# Tuning an antibody against a DUF2283 domain

How does an antibody grip a surface where greasy and charged side chains sit side by side? This site, on a DUF2283 domain-containing protein from Actinomycetes, spans several strands and glycine-rich loops. Covering its hydrophobic groups means displacing water from their polar neighbours, which then need new partners.

All structures and binding effects here are computed, not measured.

Target: MRLRHDPQANAAYLEFRAIEPGEGSVKLPVDGGDGDVPALLRFAESGELLGVELLDAERQIPQALRDSMG

Starting antibody Fv: VH: EVQLVESGGGLVQPGGSLRLSCAASGYNFNFGLLNWVRQAPGKGLEWMGWIFIALLLTIYADSVKGRFTFSLDTSKSTAYLQMNSLRAEDTAVYYCARFLHDSPDSYWGQGTLVTVSS VL: DIQMTQSPSSLSASVGDRVTITCKASQNIHNYLAWYQQKPGKAPKALIYSASSLQSGVPYRFSGSGSGTDFTLTISSLQPEDFATYYCQQLLKLPYTFGQGTKVEIK

A model of the two together, with the target as the first chain:
Amino acid sequence: MRLRHDPQANAAYLEFRAIEPGEGSVKLPVDGGDGDVPALLRFAESGELLGVELLDAERQIPQALRDSMG
Amino acid sequence: EVQLVESGGGLVQPGGSLRLSCAASGYNFNFGLLNWVRQAPGKGLEWMGWIFIALLLTIYADSVKGRFTFSLDTSKSTAYLQMNSLRAEDTAVYYCARFLHDSPDSYWGQGTLVTVSS
Amino acid sequence: DIQMTQSPSSLSASVGDRVTITCKASQNIHNYLAWYQQKPGKAPKALIYSASSLQSGVPYRFSGSGSGTDFTLTISSLQPEDFATYYCQQLLKLPYTFGQGTKVEIK
Repeated sequence: MRLRHDPQANAAYLEFRAIEPGEGSVKLPVDGGDGDVPALLRFAESGELLGVELLDAERQIPQALRDSMG
Repeated sequence: EVQLVESGGGLVQPGGSLRLSCAASGYNFNFGLLNWVRQAPGKGLEWMGWIFIALLLTIYADSVKGRFTFSLDTSKSTAYLQMNSLRAEDTAVYYCARFLHDSPDSYWGQGTLVTVSS
Repeated sequence: DIQMTQSPSSLSASVGDRVTITCKASQNIHNYLAWYQQKPGKAPKALIYSASSLQSGVPYRFSGSGSGTDFTLTISSLQPEDFATYYCQQLLKLPYTFGQGTKVEIK
């Protein structure tokens, strides 16, 4: 499990496994209510969870996790 | 390599029913996810919904919810669009399409025309 | 629903011109935007995914830019085969809405 962080975009991606070349996947949004989307769940076409994209990383990632993964 | 081919379009009376097929070939993975998009003559594109069979997830646009049903037979690599209670405003070219987030590959069929007219 | 508004609705241009088409989202869609080209009687063809990434086999004269609510498709030197209608589509929030289209015509 790997955390990737883009501070400039305030986004992060929690990866459970890499997508295979040519493998289909989709990102399903978490509805934030006020029209903003705080996160997306990425599924392979098989239904396997590949990762979680976070779109407000500064608020959403626990400090301990940021310190341990960089 | 990947091809999508729609069929089953034609002329139908208001209130009638019609089933479209989308046959897929050239996939390296199971065919389990598909979008439907339509385009009325001279108009723009309308996303109608999608089916993701592995998650038991089918999403319909409000304009077709309750009247249209998506299904997918992975063993035949074929998707179906069952259209019921057809209206004149359903007249369109219907596309099946595989477009995915963050993918350099997008596949669309050639489209099939459905005309709803008395 | 997220509304996608394209500008201009149509334009006339000559071969070799630089063409710019804009797409505005009614709310923040981050980089979840695709661009398509459609010729009369044909299916749409994907050009750009994730706002700025080129689809496989698409010529380098096409480029996409922007994030958030304002996006641009640029054709750096228009070719005869580029006369078509262009659509943007947001892919953040269901339903995945399209812009109304921009028709690029020969001058």

Numbering is sequential along each chain. Each step is compared with the reference, the best design so far.

## Step 1: heavy-chain L55F/L100Q

Does L55F/L100Q improve or weaken predicted binding?

Result: It improves, making this the reference. Heavy-chain Phe55, in CDR-H2, keeps leucine's contact with target Phe43 and adds Leu28 and Gly47. In CDR-H3, Gln100 replaces packing on target Gly24 with hydrogen bonds to Ser25's backbone and side chain. Either gain could outweigh the bond that heavy-chain His101 loses to target Lys27.

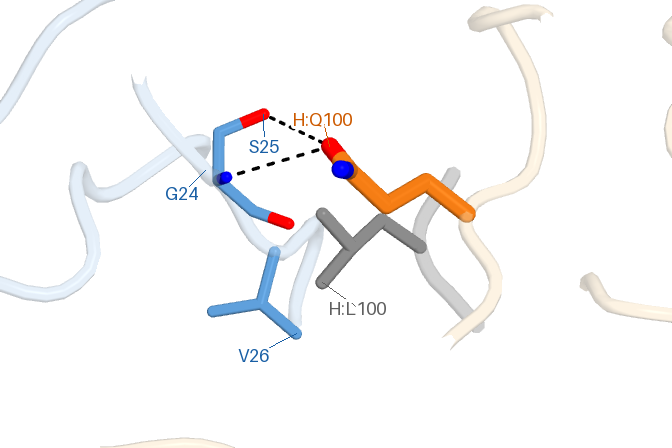
Heavy-chain L100Q beside target Gly24, Ser25 and Val26, with the old side chain gray, the new orange and the target blue. These views use one predicted model apiece and draw its polar contacts as dashes; the text counts only contacts that most of the models share.

## Step 2: heavy-chain A54T, light-chain K93S

Which way does modelled binding move with A54T/K93S?

Result: Upward, and both mutations carry forward. Heavy-chain Thr54 hydrogen-bonds to the backbone of target Glu45, which alanine only grazed. Light-chain Ser93, in CDR-L3, gives up lysine's salt bridge to target Asp31 but keeps the Gly35 backbone bond and nestles against that glycine. Short hydroxyl side chains may suit these loops.

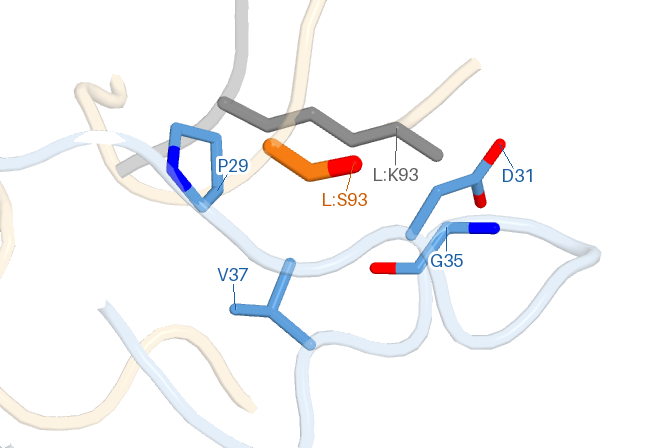
Light-chain K93S near target Asp31, Gly35 and Val37.

## Step 3: heavy-chain G32K, light-chain Q27H

Would G32K/Q27H make a poorer predicted binder?

Result: No, it is about as good, so the reference stays. Heavy-chain Lys32, in CDR-H1, forms no salt bridge with nearby target Glu45. Light-chain His27 keeps glutamine's backbone bond to target Asp34 but drops the one to Gly35.

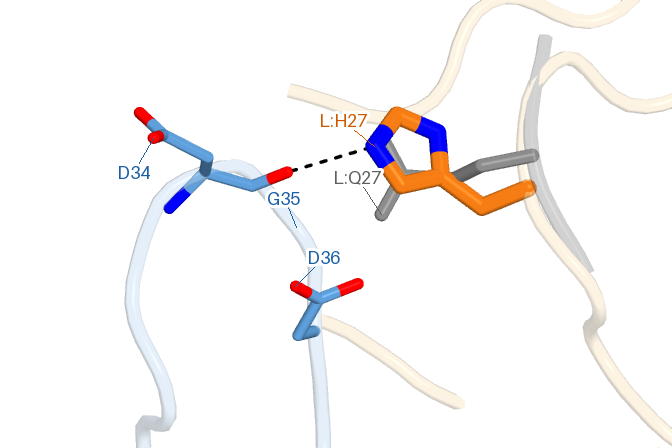
Light-chain Q27H near target Asp34, Gly35 and Asp36.

## Step 4: heavy-chain F52M/T54H

What happens to computed binding in the F52M/T54H variant?

Result: It deteriorates, and the pair is dropped. Heavy-chain Met52 reaches target Val26 and Leu28 but loses the ring's contacts with Phe43 and Glu45. Heavy-chain His54 lacks threonine's backbone bond, and Arg98 loses its salt bridge to target Glu45. CDR-H2 seems to loosen its hold.

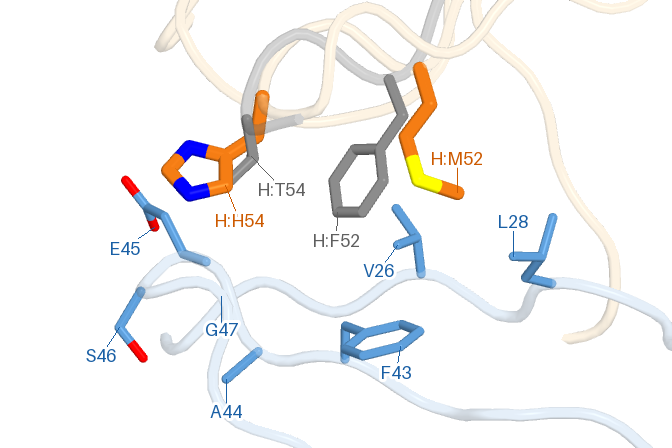
Heavy-chain F52M/T54H near target Val26, Leu28, Phe43 and Glu45.

## Step 5: heavy-chain F52I, light-chain L92R

Where does F52I/L92R take predicted binding?

Result: Sharply downward, so neither is kept. No reliable bound structure emerges, leaving no new contacts to read. Heavy-chain Phe52 had covered target Val26, Leu28 and Phe43, and light-chain Leu92 had covered target Val37 and Leu40. Removing a ring from one greasy patch while charging another plausibly undermines both.

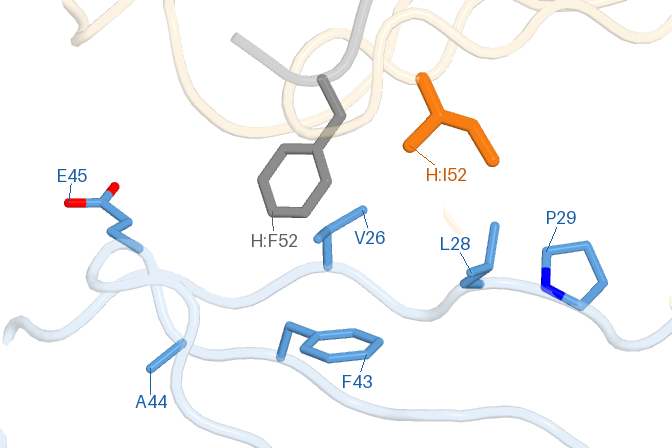
Heavy-chain F52I with target Val26, Leu28 and Phe43.

## Step 6: heavy-chain G32N/R98L

Suppose G32N/R98L were present: would modelled binding suffer?

Result: No, it holds level, and the reference stands. Heavy-chain Leu98 forfeits arginine's salt bridge to target Glu45. However, heavy-chain Asn32 now rests against that glutamate and Asn30 hydrogen-bonds to it, perhaps compensating.

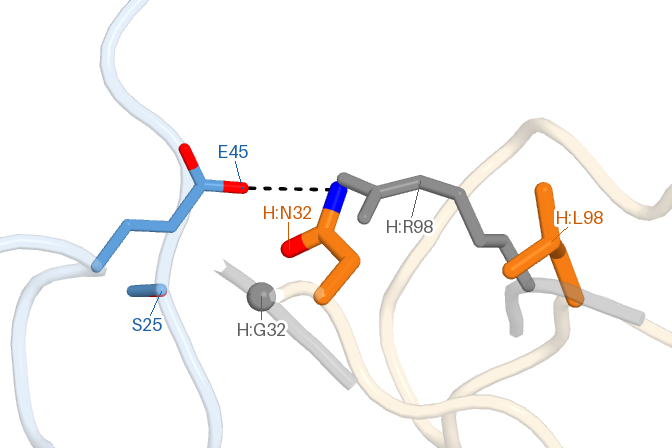
Heavy-chain G32N/R98L near target Ser25 and Glu45.

## Step 7: heavy-chain G32A/F55Y

Does predicted binding change with G32A/F55Y?

Result: Not appreciably, so the reference remains. Heavy-chain Tyr55 preserves the ring's packing on target Phe43 and Gly47 and adds a bond to the Gly47 backbone. Heavy-chain Ala32 meets target Glu45, while its neighbour Phe31 loses contact with that loop.

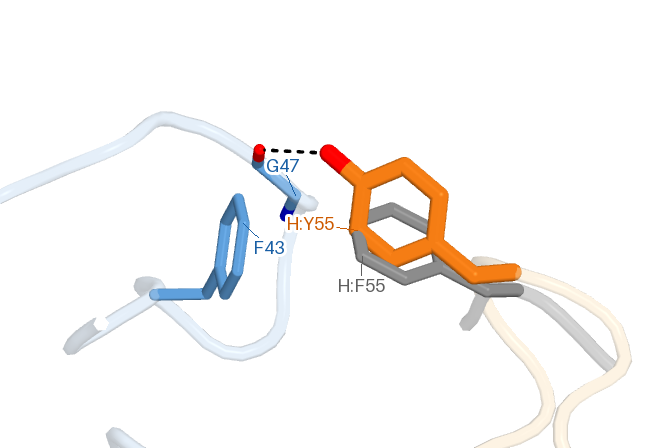
Heavy-chain F55Y beside target Phe43 and Gly47.

## Step 8: heavy-chain F31G/H101Q

In which direction does F31G/H101Q shift computed binding?

Result: Upward, giving a new reference. Heavy-chain Gln101 hydrogen-bonds to the backbone of target Lys27, where histidine had only been packing. Two adjacent glutamines now engage one target strand. Heavy-chain Gly31 surrenders phenylalanine's packing on target Glu45 and Ser46; a greasy ring may have offered little there.

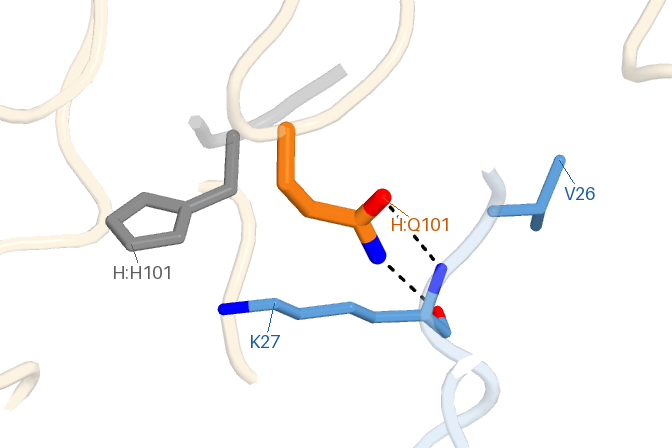
Heavy-chain H101Q beside target Val26 and Lys27.

## Step 9: heavy-chain F52Y/F55L

With F52Y/F55L, is the antibody expected to bind more poorly?

Result: Yes, and the pair is discarded. Heavy-chain Tyr52 gains backbone bonds to target Ala44 and Glu45 but leaves Phe43. Heavy-chain Leu55 still touches target Phe43, yet neither position now offers it a ring, which may cost more than the bonds return.

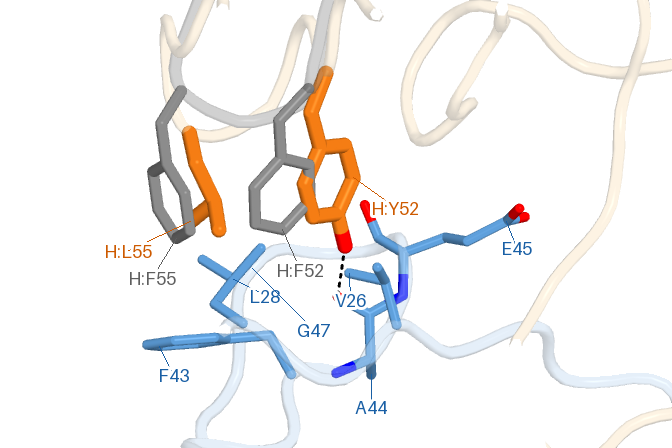
Heavy-chain F52Y/F55L near target Val26, Phe43, Ala44 and Glu45.

## Step 10: heavy-chain F55I/Q100N

How does the F55I/Q100N variant fare in predicted binding?

Result: Binding deteriorates, and the reference stays. Heavy-chain Ile55 still meets target Phe43 and Gly47, and heavy-chain Asn100 still bonds to target Ser25's backbone. The contacts don't explain the decline, though both side chains are smaller.

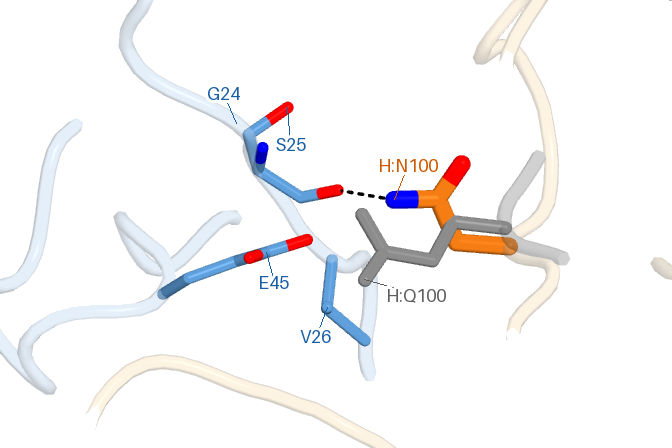
Heavy-chain Q100N near target Ser25 and Val26.

## Step 11: heavy-chain L33R, light-chain S93T

Which way does L33R/S93T push modelled binding?

Result: Far downward, so both are dropped. Heavy-chain Arg33 brings charge against target Val26 and bonds to the Ser25 backbone, apparently displacing heavy-chain Gln100. Light-chain Thr93 trades serine's bond to target Gly35 for packing on Pro29 and Val37. Either disruption could matter.

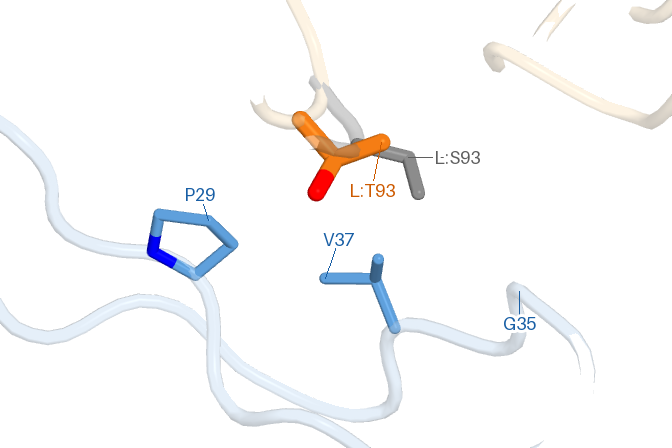
Light-chain S93T near target Pro29, Gly35 and Val37.

## Step 12: heavy-chain L33D/L57F

Would L33D/L57F leave a weaker predicted binder?

Result: Yes, and it is set aside. Heavy-chain Phe57 meets target Leu28 as leucine did. Heavy-chain Asp33 puts a carboxylate against target Val26, and both CDR-H3 glutamines lose their backbone bonds. As with arginine, charge here may unsettle the neighbouring loop.

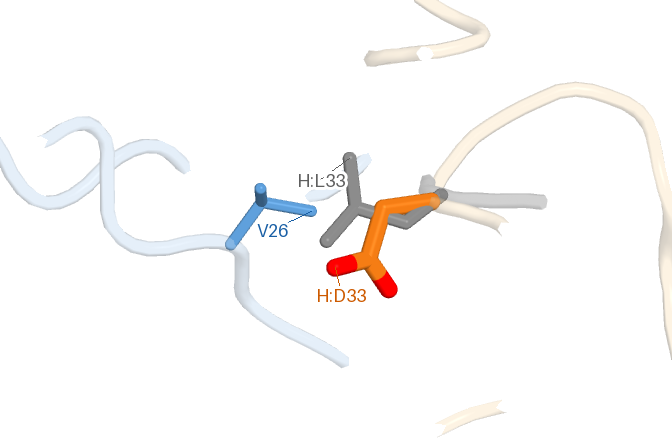
Heavy-chain L33D beside target Val26.

## Step 13: heavy-chain F55L/Q100L

What does F55L/Q100L do to computed binding?

Result: Binding deteriorates, so the step 1 mutations stay. Heavy-chain Leu100 lies against target Gly24 and Ser25, but its hydrocarbon side chain cannot replace glutamine's hydrogen bond. Heavy-chain Leu55 keeps phenylalanine's partners with less surface to offer.

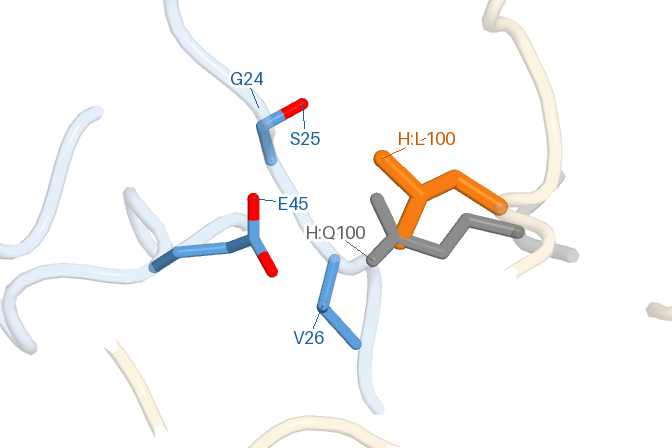
Heavy-chain Q100L near target Gly24, Ser25 and Val26.

## Step 14: heavy-chain Q101H, light-chain S93K

Where does predicted binding go with Q101H/S93K?

Result: Steeply downward, and neither reversion is kept. Heavy-chain His101 only brushes target Lys27, losing the backbone bond. Light-chain Lys93 bonds to the backbone of target Gly33 and Gly35, without its earlier Asp31 salt bridge, while light-chain Gln27 releases target Asp34. Both chains' fit may suffer.

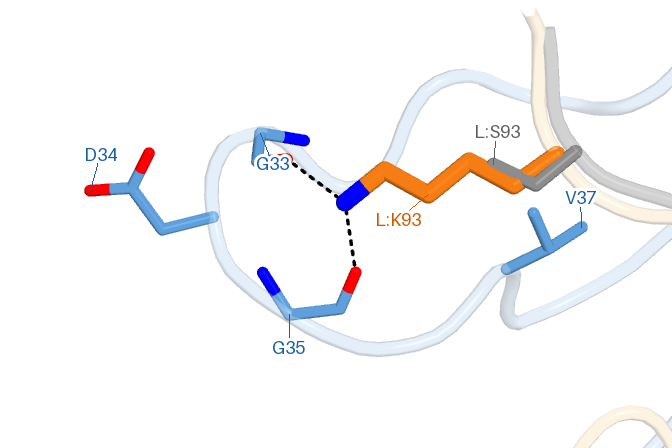
Light-chain S93K near target Gly33, Asp34, Gly35 and Val37.

## Step 15: heavy-chain G31R/Q101L

Suppose the antibody carried G31R/Q101L: would expected binding be poorer?

Result: Yes, so the reference holds. Heavy-chain Arg31 touches target Glu45 without forming a salt bridge. Heavy-chain Leu101 meets target Lys27 and Leu40 but lacks the backbone bond. Heavy-chain Asp102 also loses target Arg42, and light-chain Tyr32 its bond to target Lys27, suggesting a frayed polar network.

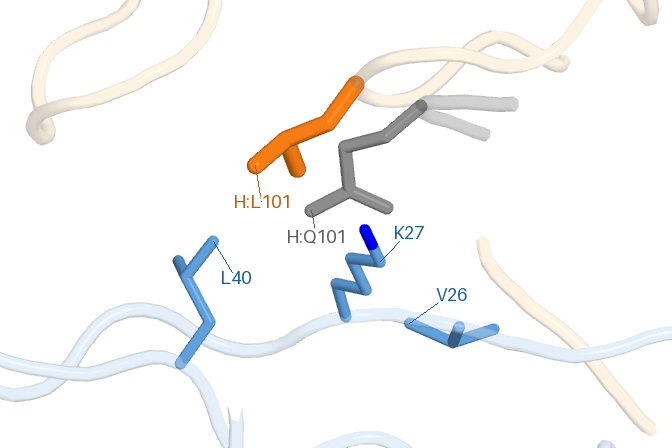
Heavy-chain Q101L near target Val26, Lys27 and Leu40.

## Step 16: heavy-chain G31T/W50R

Does G31T/W50R raise or lower modelled binding?

Result: It lowers it, and the pair is dropped. Heavy-chain Thr31 gains contact with target Glu45, but heavy-chain Arg50 hardly reaches target Leu28, which tryptophan covered. Heavy-chain Leu57 leaves it too. A charged group is probably poor cover for this leucine.

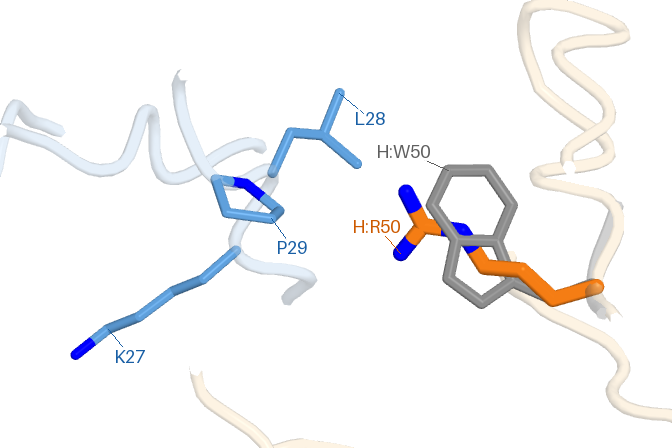
Heavy-chain W50R near target Lys27, Leu28 and Pro29.

## The resulting antibody

The best design comes from step 8, combining heavy-chain F31G/A54T/L55F/L100Q/H101Q with light-chain K93S. Its interface is confidently modelled, and its predicted binding is far better than the starting antibody's.

Final sequence: VH: EVQLVESGGGLVQPGGSLRLSCAASGYNFNGGLLNWVRQAPGKGLEWMGWIFITFLLTIYADSVKGRFTFSLDTSKSTAYLQMNSLRAEDTAVYYCARFQQDSPDSYWGQGTLVTVSS VL: DIQMTQSPSSLSASVGDRVTITCKASQNIHNYLAWYQQKPGKAPKALIYSASSLQSGVPYRFSGSGSGTDFTLTISSLQPEDFATYYCQQLLSLPYTFGQGTKVEIK

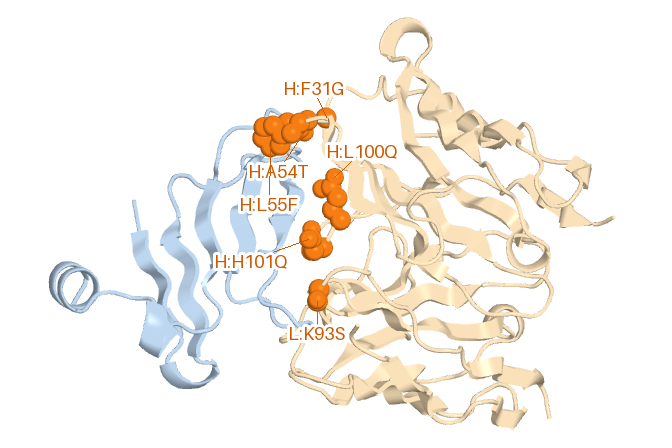
The final complex, with the target pale blue, the antibody pale orange and mutated side chains as orange spheres.

## What this target wants

Mutations came in pairs, so individual preferences are inferences. The predictions favor hydrophobic cover for target Val26, Leu28 and Phe43, supplied by heavy-chain Leu33, Trp50, Phe52, Leu57 and an aromatic ring at 55. Light-chain Leu92 does the same for target Val37 and Leu40.

They also favor neutral polar side chains that reach the target's backbone: heavy-chain Gln100 and Gln101 for Ser25 and Lys27, heavy-chain Thr54 for Glu45, and light-chain Ser93 for Gly35. Heavy-chain Asp102 and light-chain Tyr32 partner target Lys27. Heavy-chain 31 does well as glycine, 32 is tolerant, and Arg98 appears replaceable when target Glu45 finds another partner.

The modelled losses argue against charge at heavy-chain 33 and 50 or light-chain 92, against replacing heavy-chain Phe52, and against trading the CDR-H3 glutamines for leucine.